A binder at this site has to satisfy exposed carboxylates, which are costly to take out of water, while also fitting against the nonpolar rings of proline and tryptophan. The target was a response regulatory domain-containing protein from the Telluria group, and the binder was a nanobody. Every structure described here, and every gain or loss in binding, was estimated by computation rather than measured.

Target sequence: MNQINARVLLVDDNKDAVDMVSQFLFIQRIDRRVAYNGASAVALLAEWPADIVLLDIEMPGMDGYETAIAMHALPRCAELPIVAWTGWDDPGSREAMARAHMVSRLTKPVAMAELLAMVSRFSSGDPTR

Starting nanobody: QVQLQESGGGLVQPGGSLRLSCAASGFTLLDYNMRWYRQAPGEEREFVAFIRRRINSKNYADSVKGRFTISRDNGKNTLYLQMNSLKPEDTAVYFCVAIDSSGKKSWGQGTQVTVSS

This is the structural model for those sequences.
Amino acid sequence: MNQINARVLLVDDNKDAVDMVSQFLFIQRIDRRVAYNGASAVALLAEWPADIVLLDIEMPGMDGYETAIAMHALPRCAELPIVAWTGWDDPGSREAMARAHMVSRLTKPVAMAELLAMVSRFSSGDPTR
Amino acid sequence: QVQLQESGGGLVQPGGSLRLSCAASGFTLLDYNMRWYRQAPGEEREFVAFIRRRINSKNYADSVKGRFTISRDNGKNTLYLQMNSLKPEDTAVYFCVAIDSSGKKSWGQGTQVTVSS
């Protein structure tokens, strides 16, 4: 299997779940960082340019829609792929994802093969990275 | 139609306890992400506590962690905030909030909590 050369930002307030996904990506030799809330995720992204963000919607305080909007307002991040990490699939959630310019959705609970496919799909194919 | 009615506020001495209630109607409380916010005079509304829809995943602001407990009674369609070891800085209007799948917030009218000696 070809190695994925991308920087992945994982955002979820469920520390055990997100740390498990982070460890899985580490074993796959994929560069990644973790944030446990929306505000810290935006701050981290400003200093660590991710190629793709996997972002929980149902977070306390600052939710995933608010977080995605804030991320896209950062310099050079207007077209950053942000993937919604949610169990929601109703028309209201799809409309909210579109307003926040989220590119796709991963259902919770996530299969690790589906996670890798999503990272590969939205990551740059540029061999110099 | 989402409706929320808070109750249980009042005057309490420092170190005391109160339990706030939020009666929900027009929707099933279990199917919504629920939050408590509070607003002190002249301040912005601040996050207090969260309980995730369908499961008992809970989260709290650092300033209340260990003292406040969010819970719900699905049979009564009611959200609670148990507030222990109250401090003067907890004085605020407390709001119950329901959040739907689109992130839309539906607010109650609030209940006043005053902690004073």

Numbering runs sequentially along each chain rather than following an antibody scheme. The site combined the target's Asp13, Asp56 and Glu58 with loop residues Pro60, Gly61, Trp88 and Asp90, and helical residues including Tyr65, Gly92 and Ser93. Each candidate was built on the template, meaning the best design so far, and compared with it.

The first candidate combined N33R in CDR1 with S101F in CDR3. The binder's Asn33 had hydrogen-bonded to the target's Glu58. Ser101 had rested against the target's Trp88 and hydrogen-bonded to Asp90 and, through its backbone, to Tyr65. Carrying both mutations, the nanobody was probably a far weaker binder than the template. No reliable pose emerged. Both new side chains were much larger, so crowding was plausible, but neither could be singled out.

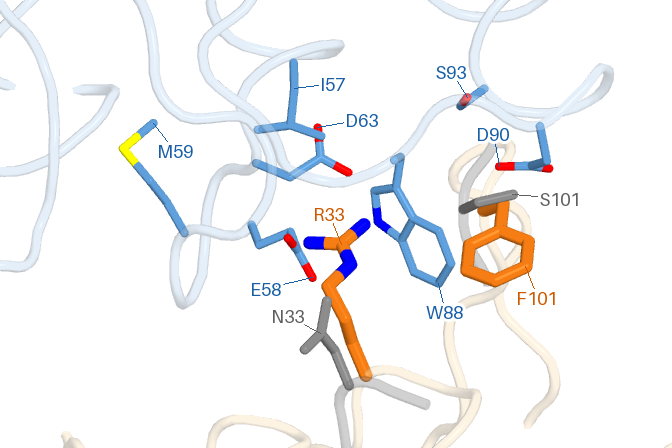
N33R and S101F laid onto the earlier design's pose near the target's Glu58, Trp88 and Asp90, with old side chains gray, new ones orange and target residues blue. Each close-up shows one of several predicted models, with close polar atoms joined by dashes; the description keeps to bonds found in a majority of the models.

S101A removed only the hydroxyl from that serine beside the target's Trp88 and Asp90. With this mutation, predicted binding came out far weaker than for the template. The complex could not be modelled with confidence. Since alanine adds no bulk, the loss suggested that the hydroxyl's bond to Asp90 mattered.

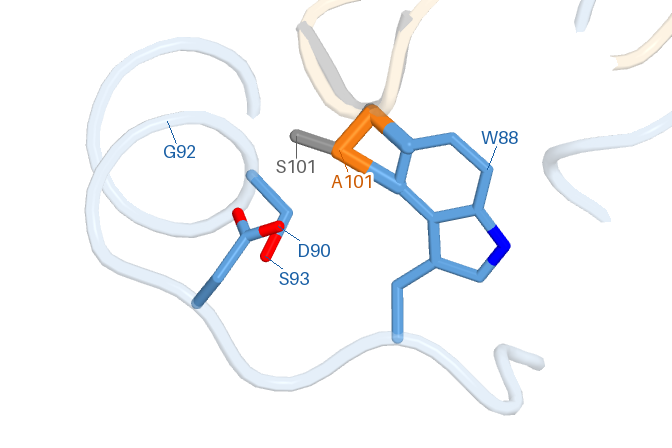
S101A beside the target's Trp88, Asp90 and Ser93.

Next came R35N in CDR1 with R52K in CDR2. Arg35 had hydrogen-bonded to the backbone of the target's Met59 and Gly61. Arg52 had formed salt bridges with the target's Asp13, Asp56 and Glu58, while lying near its positively charged Lys108. For this variant, the interface was predicted to bind better, and it became the template. Asn35 made no lasting contact, and Lys52 lay against Glu58, still near Lys108 but without the salt bridges. The contacts did not explain the gain, although burying large charged groups may have cost more than their bonds repaid.

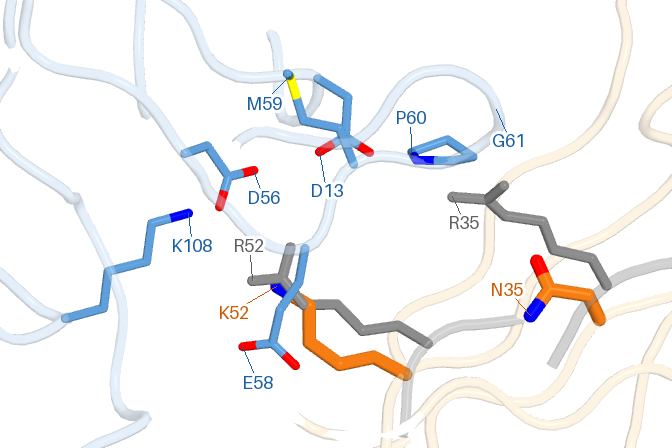
R35N and R52K with the target's Asp13, Asp56, Glu58, Gly61 and Lys108.

S101M replaced the serine that bonded to the target's Asp90 and now touched both Trp88 and Ser93. Carrying it, the nanobody was probably a much weaker binder than the template. Met101 kept the backbone bond to Tyr65 and the contact with Trp88, but lost Asp90 and Ser93. As with alanine, a side chain unable to donate a hydrogen bond seemed a poor neighbor for the carboxylate.

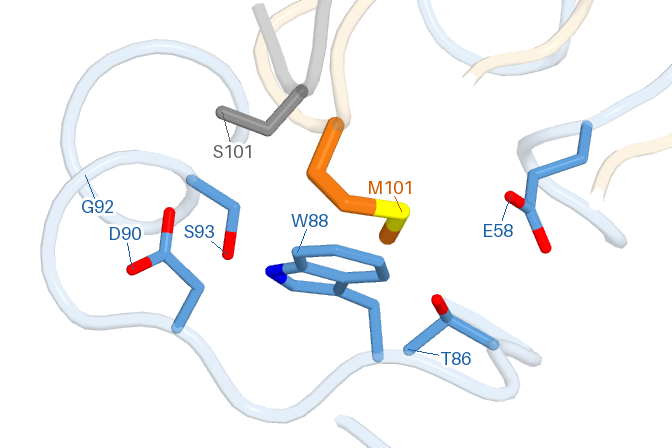
S101M among the target's Trp88, Asp90 and Ser93.

D31G in CDR1 was paired with G103A in CDR3. Asp31 had only grazed the target's Trp88, and Gly103 its Asp63 and Tyr65. With this pair, computed binding came out weaker than for the template. Gly31 remained marginal, Ala103 settled against Tyr65, and the binder's Lys52 gained a hydrogen bond to the backbone of Glu58. These additions did not account for the decline. Moving glycines may instead have changed the shapes the loops preferred.

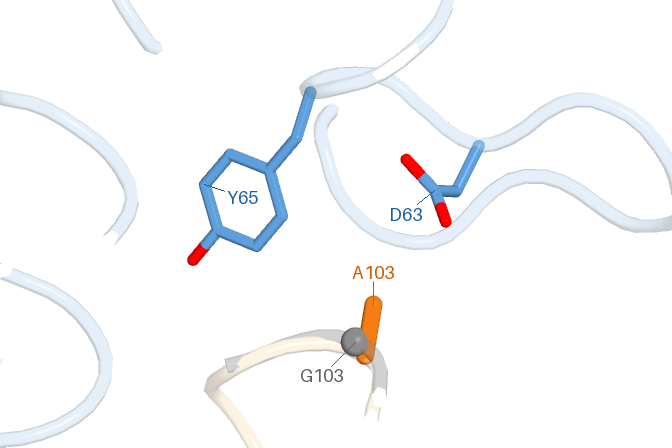
G103A next to the target's Asp63 and Tyr65.

I55K changed a CDR2 residue that had no persistent contact with the target. For this variant, the modelled interface bound better, and Lys55 joined the template. The lysine made no steady contact either, but the binder's Lys52 no longer sat close to the target's Lys108. Relief of that repulsion, or longer-range attraction to the acidic site, might have helped.

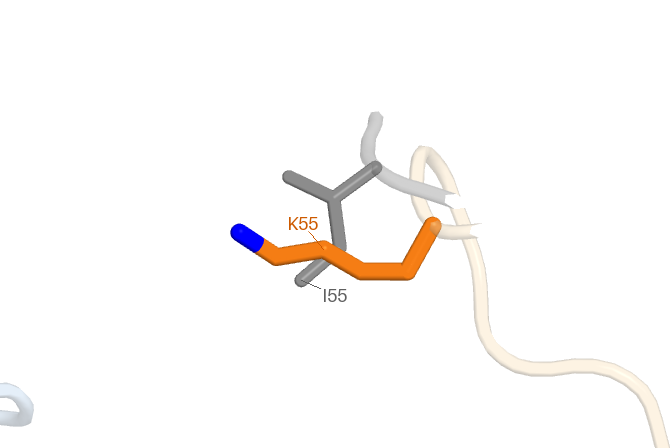
I55K, with no target residue close enough to be drawn.

Another candidate joined F50Y in CDR2 to S102T in CDR3. Phe50 had lain against the target's Pro60, and Ser102 against Gly92. Carrying these mutations, the nanobody was probably a weaker binder than the template. Both contacts survived, and Tyr50 added a hydrogen bond to the backbone of Glu58. Burying the new hydroxyl or accommodating threonine's methyl could have outweighed that bond, but the two effects were not separated.

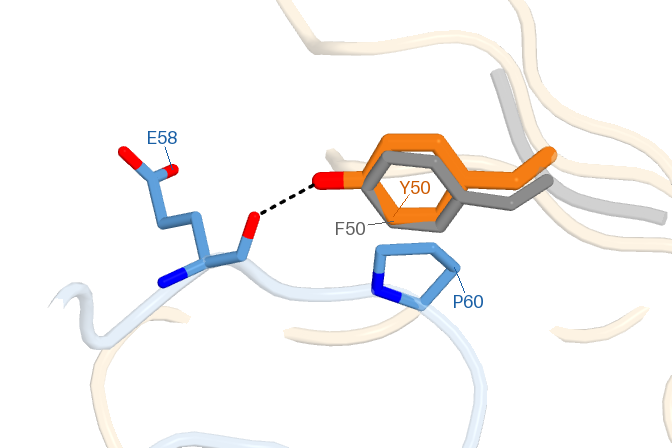
F50Y near the target's Glu58 and Pro60.

S102I enlarged the serine facing the target's Gly92. With it, predicted binding came out much weaker than for the template. Ile102 touched Ala96 as well as Gly92, so wider contact was no guarantee of improvement. Glycine lets a partner approach a helix closely, and a branched side chain may have disturbed that fit.

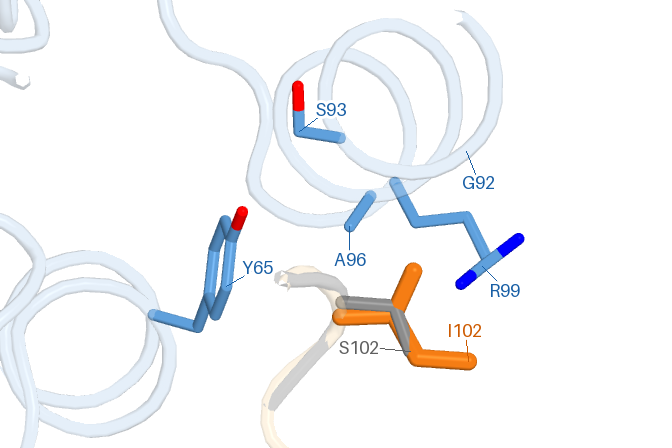
S102I facing the target's Gly92 and Ala96.

F50S with S102F removed the ring from the target's Pro60 and placed one where serine had met Gly92. For this variant, the interface was expected to bind far worse. No dependable pose was found. Uncovering the proline and crowding the helix were both possible causes.

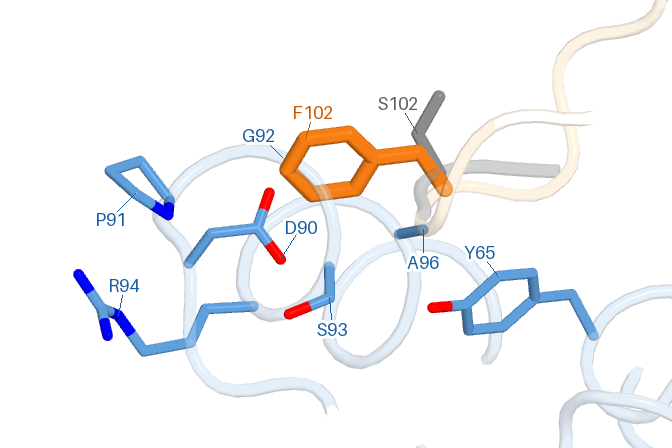
S102F laid onto the earlier design's pose near the target's Gly92, Ser93 and Ala96.

R53E reversed a charge in CDR2, where Arg53 had formed a salt bridge with the target's Glu58 and leaned on Trp88. Carrying it, the nanobody was probably a far weaker binder than the template. Glu53 kept contact with Trp88 and even hydrogen-bonded to it, but brought negative charge close to Glu58. The binder's Asn33 also lost its bond to Glu58, suggesting that repulsion had unsettled the neighboring contacts.

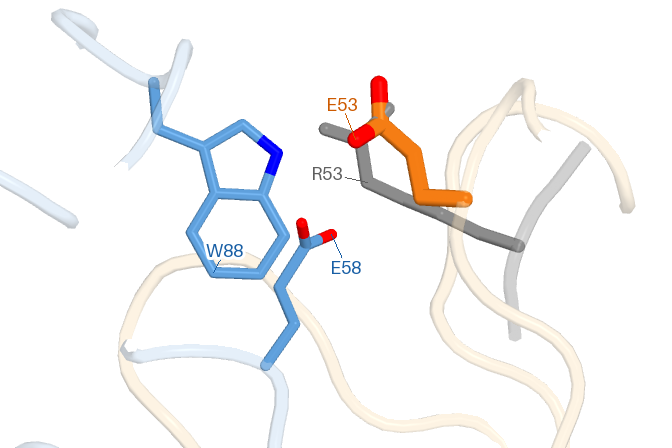
R53E beside the target's Glu58 and Trp88.

N33R was then tried alone, replacing the asparagine that hydrogen-bonded to the target's Glu58. With this mutation, computed binding came out far weaker than for the template. The binder could not be placed reliably. Arginine suited the carboxylate in charge, so its size was the likelier difficulty.

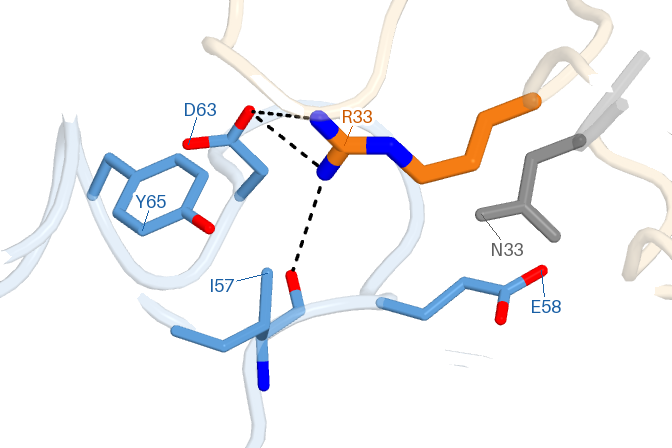
N33R near the target's Ile57, Glu58, Asp63 and Tyr65.

R53Q put a neutral amide in place of the arginine that paired with the target's Glu58 and touched Trp88. For this variant, the interface was predicted to bind worse. Gln53 hydrogen-bonded to Glu58 and stayed against Trp88, while the binder's Asn59 gained a bond to the target's Asp13. The loss was milder than with glutamate, consistent with a hydrogen bond partly replacing the salt bridge.

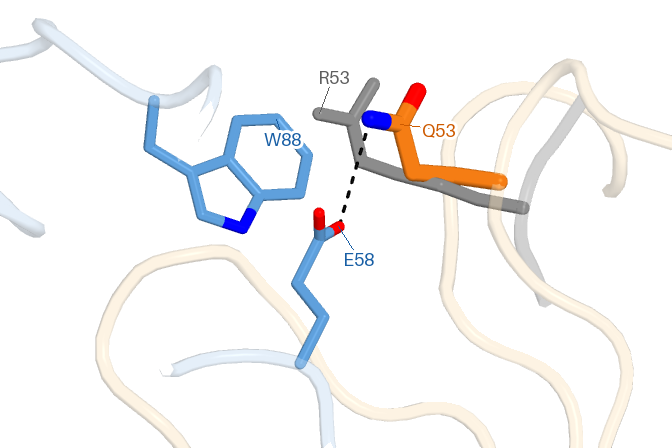
R53Q with the target's Glu58 and Trp88.

S101Y and S102T altered adjacent serines, the former bonded to the target's Asp90 and the latter resting on Gly92. Carrying both, the nanobody was probably a much weaker binder than the template. Tyr101 kept the backbone bond to Tyr65 and spread over Trp88, Asp90, Gly92 and Ser93, but made no hydrogen bond to Asp90. Thr102 only brushed the surface around Gly92. The added bulk may have lifted CDR3 from its close fit.

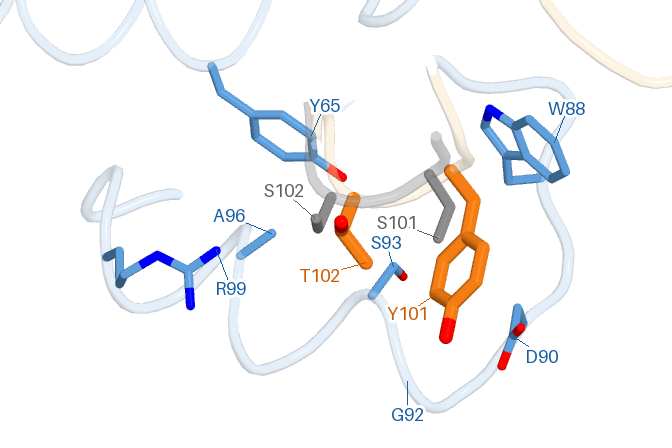
S101Y and S102T near the target's Trp88, Asp90, Gly92 and Ala96.

F50M came with N56G, both in CDR2. Phe50 had covered the target's Pro60, whereas Asn56 had no regular partner on the target. With this pair, predicted binding came out stronger than for the template, and both mutations were carried forward. Met50 still covered Pro60, Gly56 remained out of contact, and the binder's Asn59 gained a hydrogen bond to the target's Asp13. Flexible methionine may have fitted better, or glycine may have eased the loop's turn, but neither was tested alone.

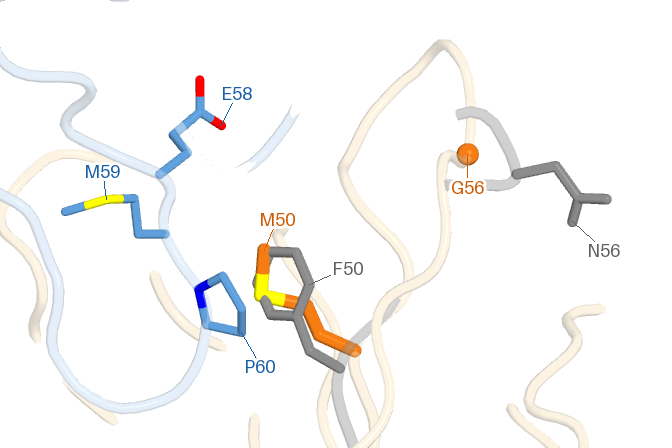
F50M and N56G, shown with the target's Glu58, Met59 and Pro60.

M50I and S101T introduced branched side chains where methionine had met the target's Pro60 and serine had bonded to Asp90. For this variant, the interface was expected to bind far worse. Its pose was too uncertain to interpret. Although the mutations preserved nonpolar character and a hydroxyl respectively, branching near the backbone might have been awkward at either position.

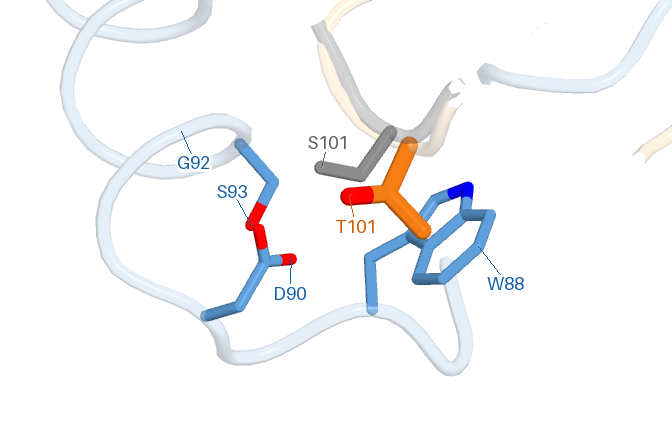
S101T laid onto the earlier design's pose near the target's Trp88, Asp90 and Ser93.

R53I substituted a hydrocarbon for the arginine spanning the target's Glu58 and Trp88. Carrying it, the nanobody was probably a far weaker binder than the template. Ile53 retained only Trp88. Elsewhere, the binder's Met50 reached the target's Met59 and Lys52 paired with Asp56, while framework residue Phe47 lost the target's Gly61. These rearrangements apparently could not make up for the missing bond to Glu58.

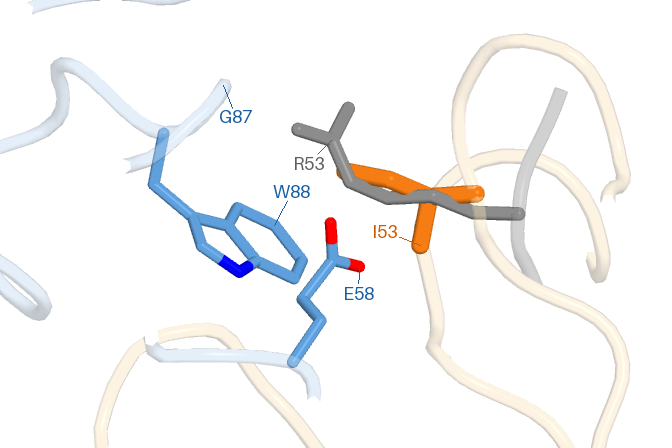
R53I near the target's Glu58, Gly87 and Trp88.

R53Y with S101E replaced both the arginine paired with the target's Glu58 and the serine bonded to Asp90. With these mutations, computed binding came out much weaker than for the template. No convincing pose resulted. Losing the salt bridge and placing a carboxylate near Asp90 could each have contributed.

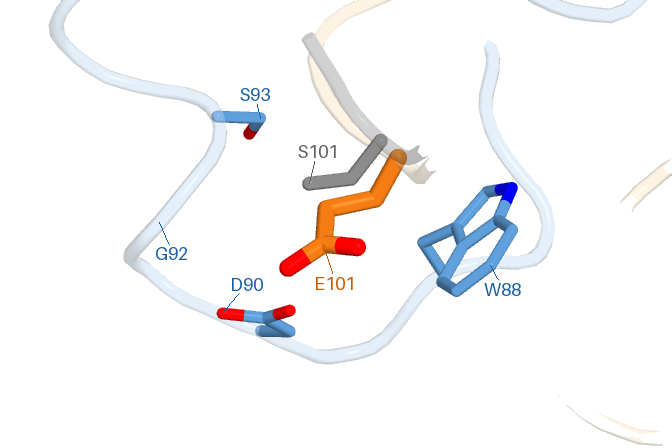
S101E beside the target's Trp88, Asp90 and Ser93.

D31I was combined with R53E. Asp31 had skimmed the target's Trp88, and Arg53 had contacted both Trp88 and Glu58. For this variant, the interface was predicted to bind far worse. The pose was again unreliable. Charge reversal had already been damaging alone, so little could be inferred about Ile31.

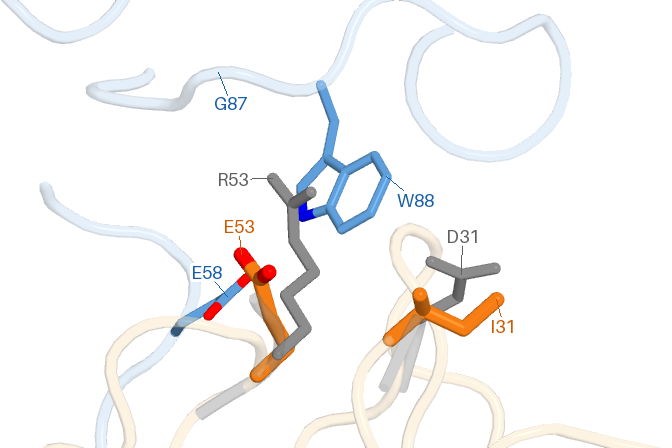
D31I and R53E near the target's Glu58 and Trp88.

The best design overall carried R35N, F50M, R52K, I55K and N56G. It had a confidently modelled interface and was predicted to bind far better than the starting nanobody. In that model, its Lys52 formed a salt bridge with the target's Asp13 and a hydrogen bond to the backbone of Glu58.

Final nanobody: QVQLQESGGGLVQPGGSLRLSCAASGFTLLDYNMNWYRQAPGEEREFVAMIKRRKGSKNYADSVKGRFTISRDNGKNTLYLQMNSLKPEDTAVYFCVAIDSSGKKSWGQGTQVTVSS

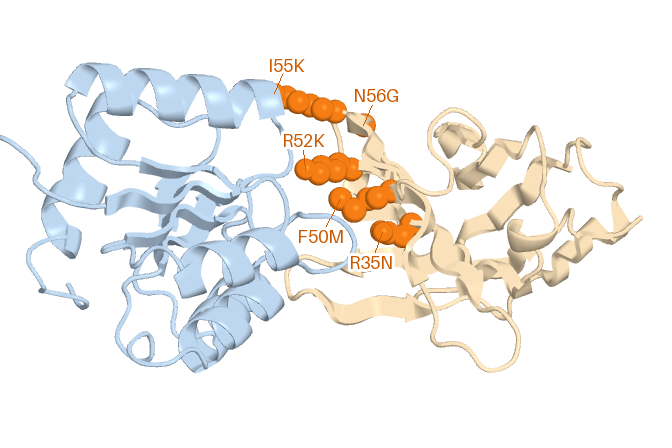
The whole final complex, with the target pale blue, the binder pale orange and side chains that differ from the start as orange spheres.

The predictions favored a binder that met the target's Glu58 with a compact hydrogen-bonding side chain at position 33 and a positive one at 53, supplied by asparagine and arginine. In CDR3 they favored small serines, with Ser101 bonding to the target's Asp90 and Ser102 fitting against Gly92. The target's Pro60 was covered by the binder's Phe47, Met50 and Asn59, the last also bonding to Asp13. Lysine at 55 was favored on its own, whereas Asn35 with Lys52, and Met50 with Gly56, were supported only as pairs. The predictions argued against arginine at 33, against removing or reversing the charge at 53, and against losing the hydroxyl at 101 or adding bulk at 101 or 102, even where the larger residue touched more of the target.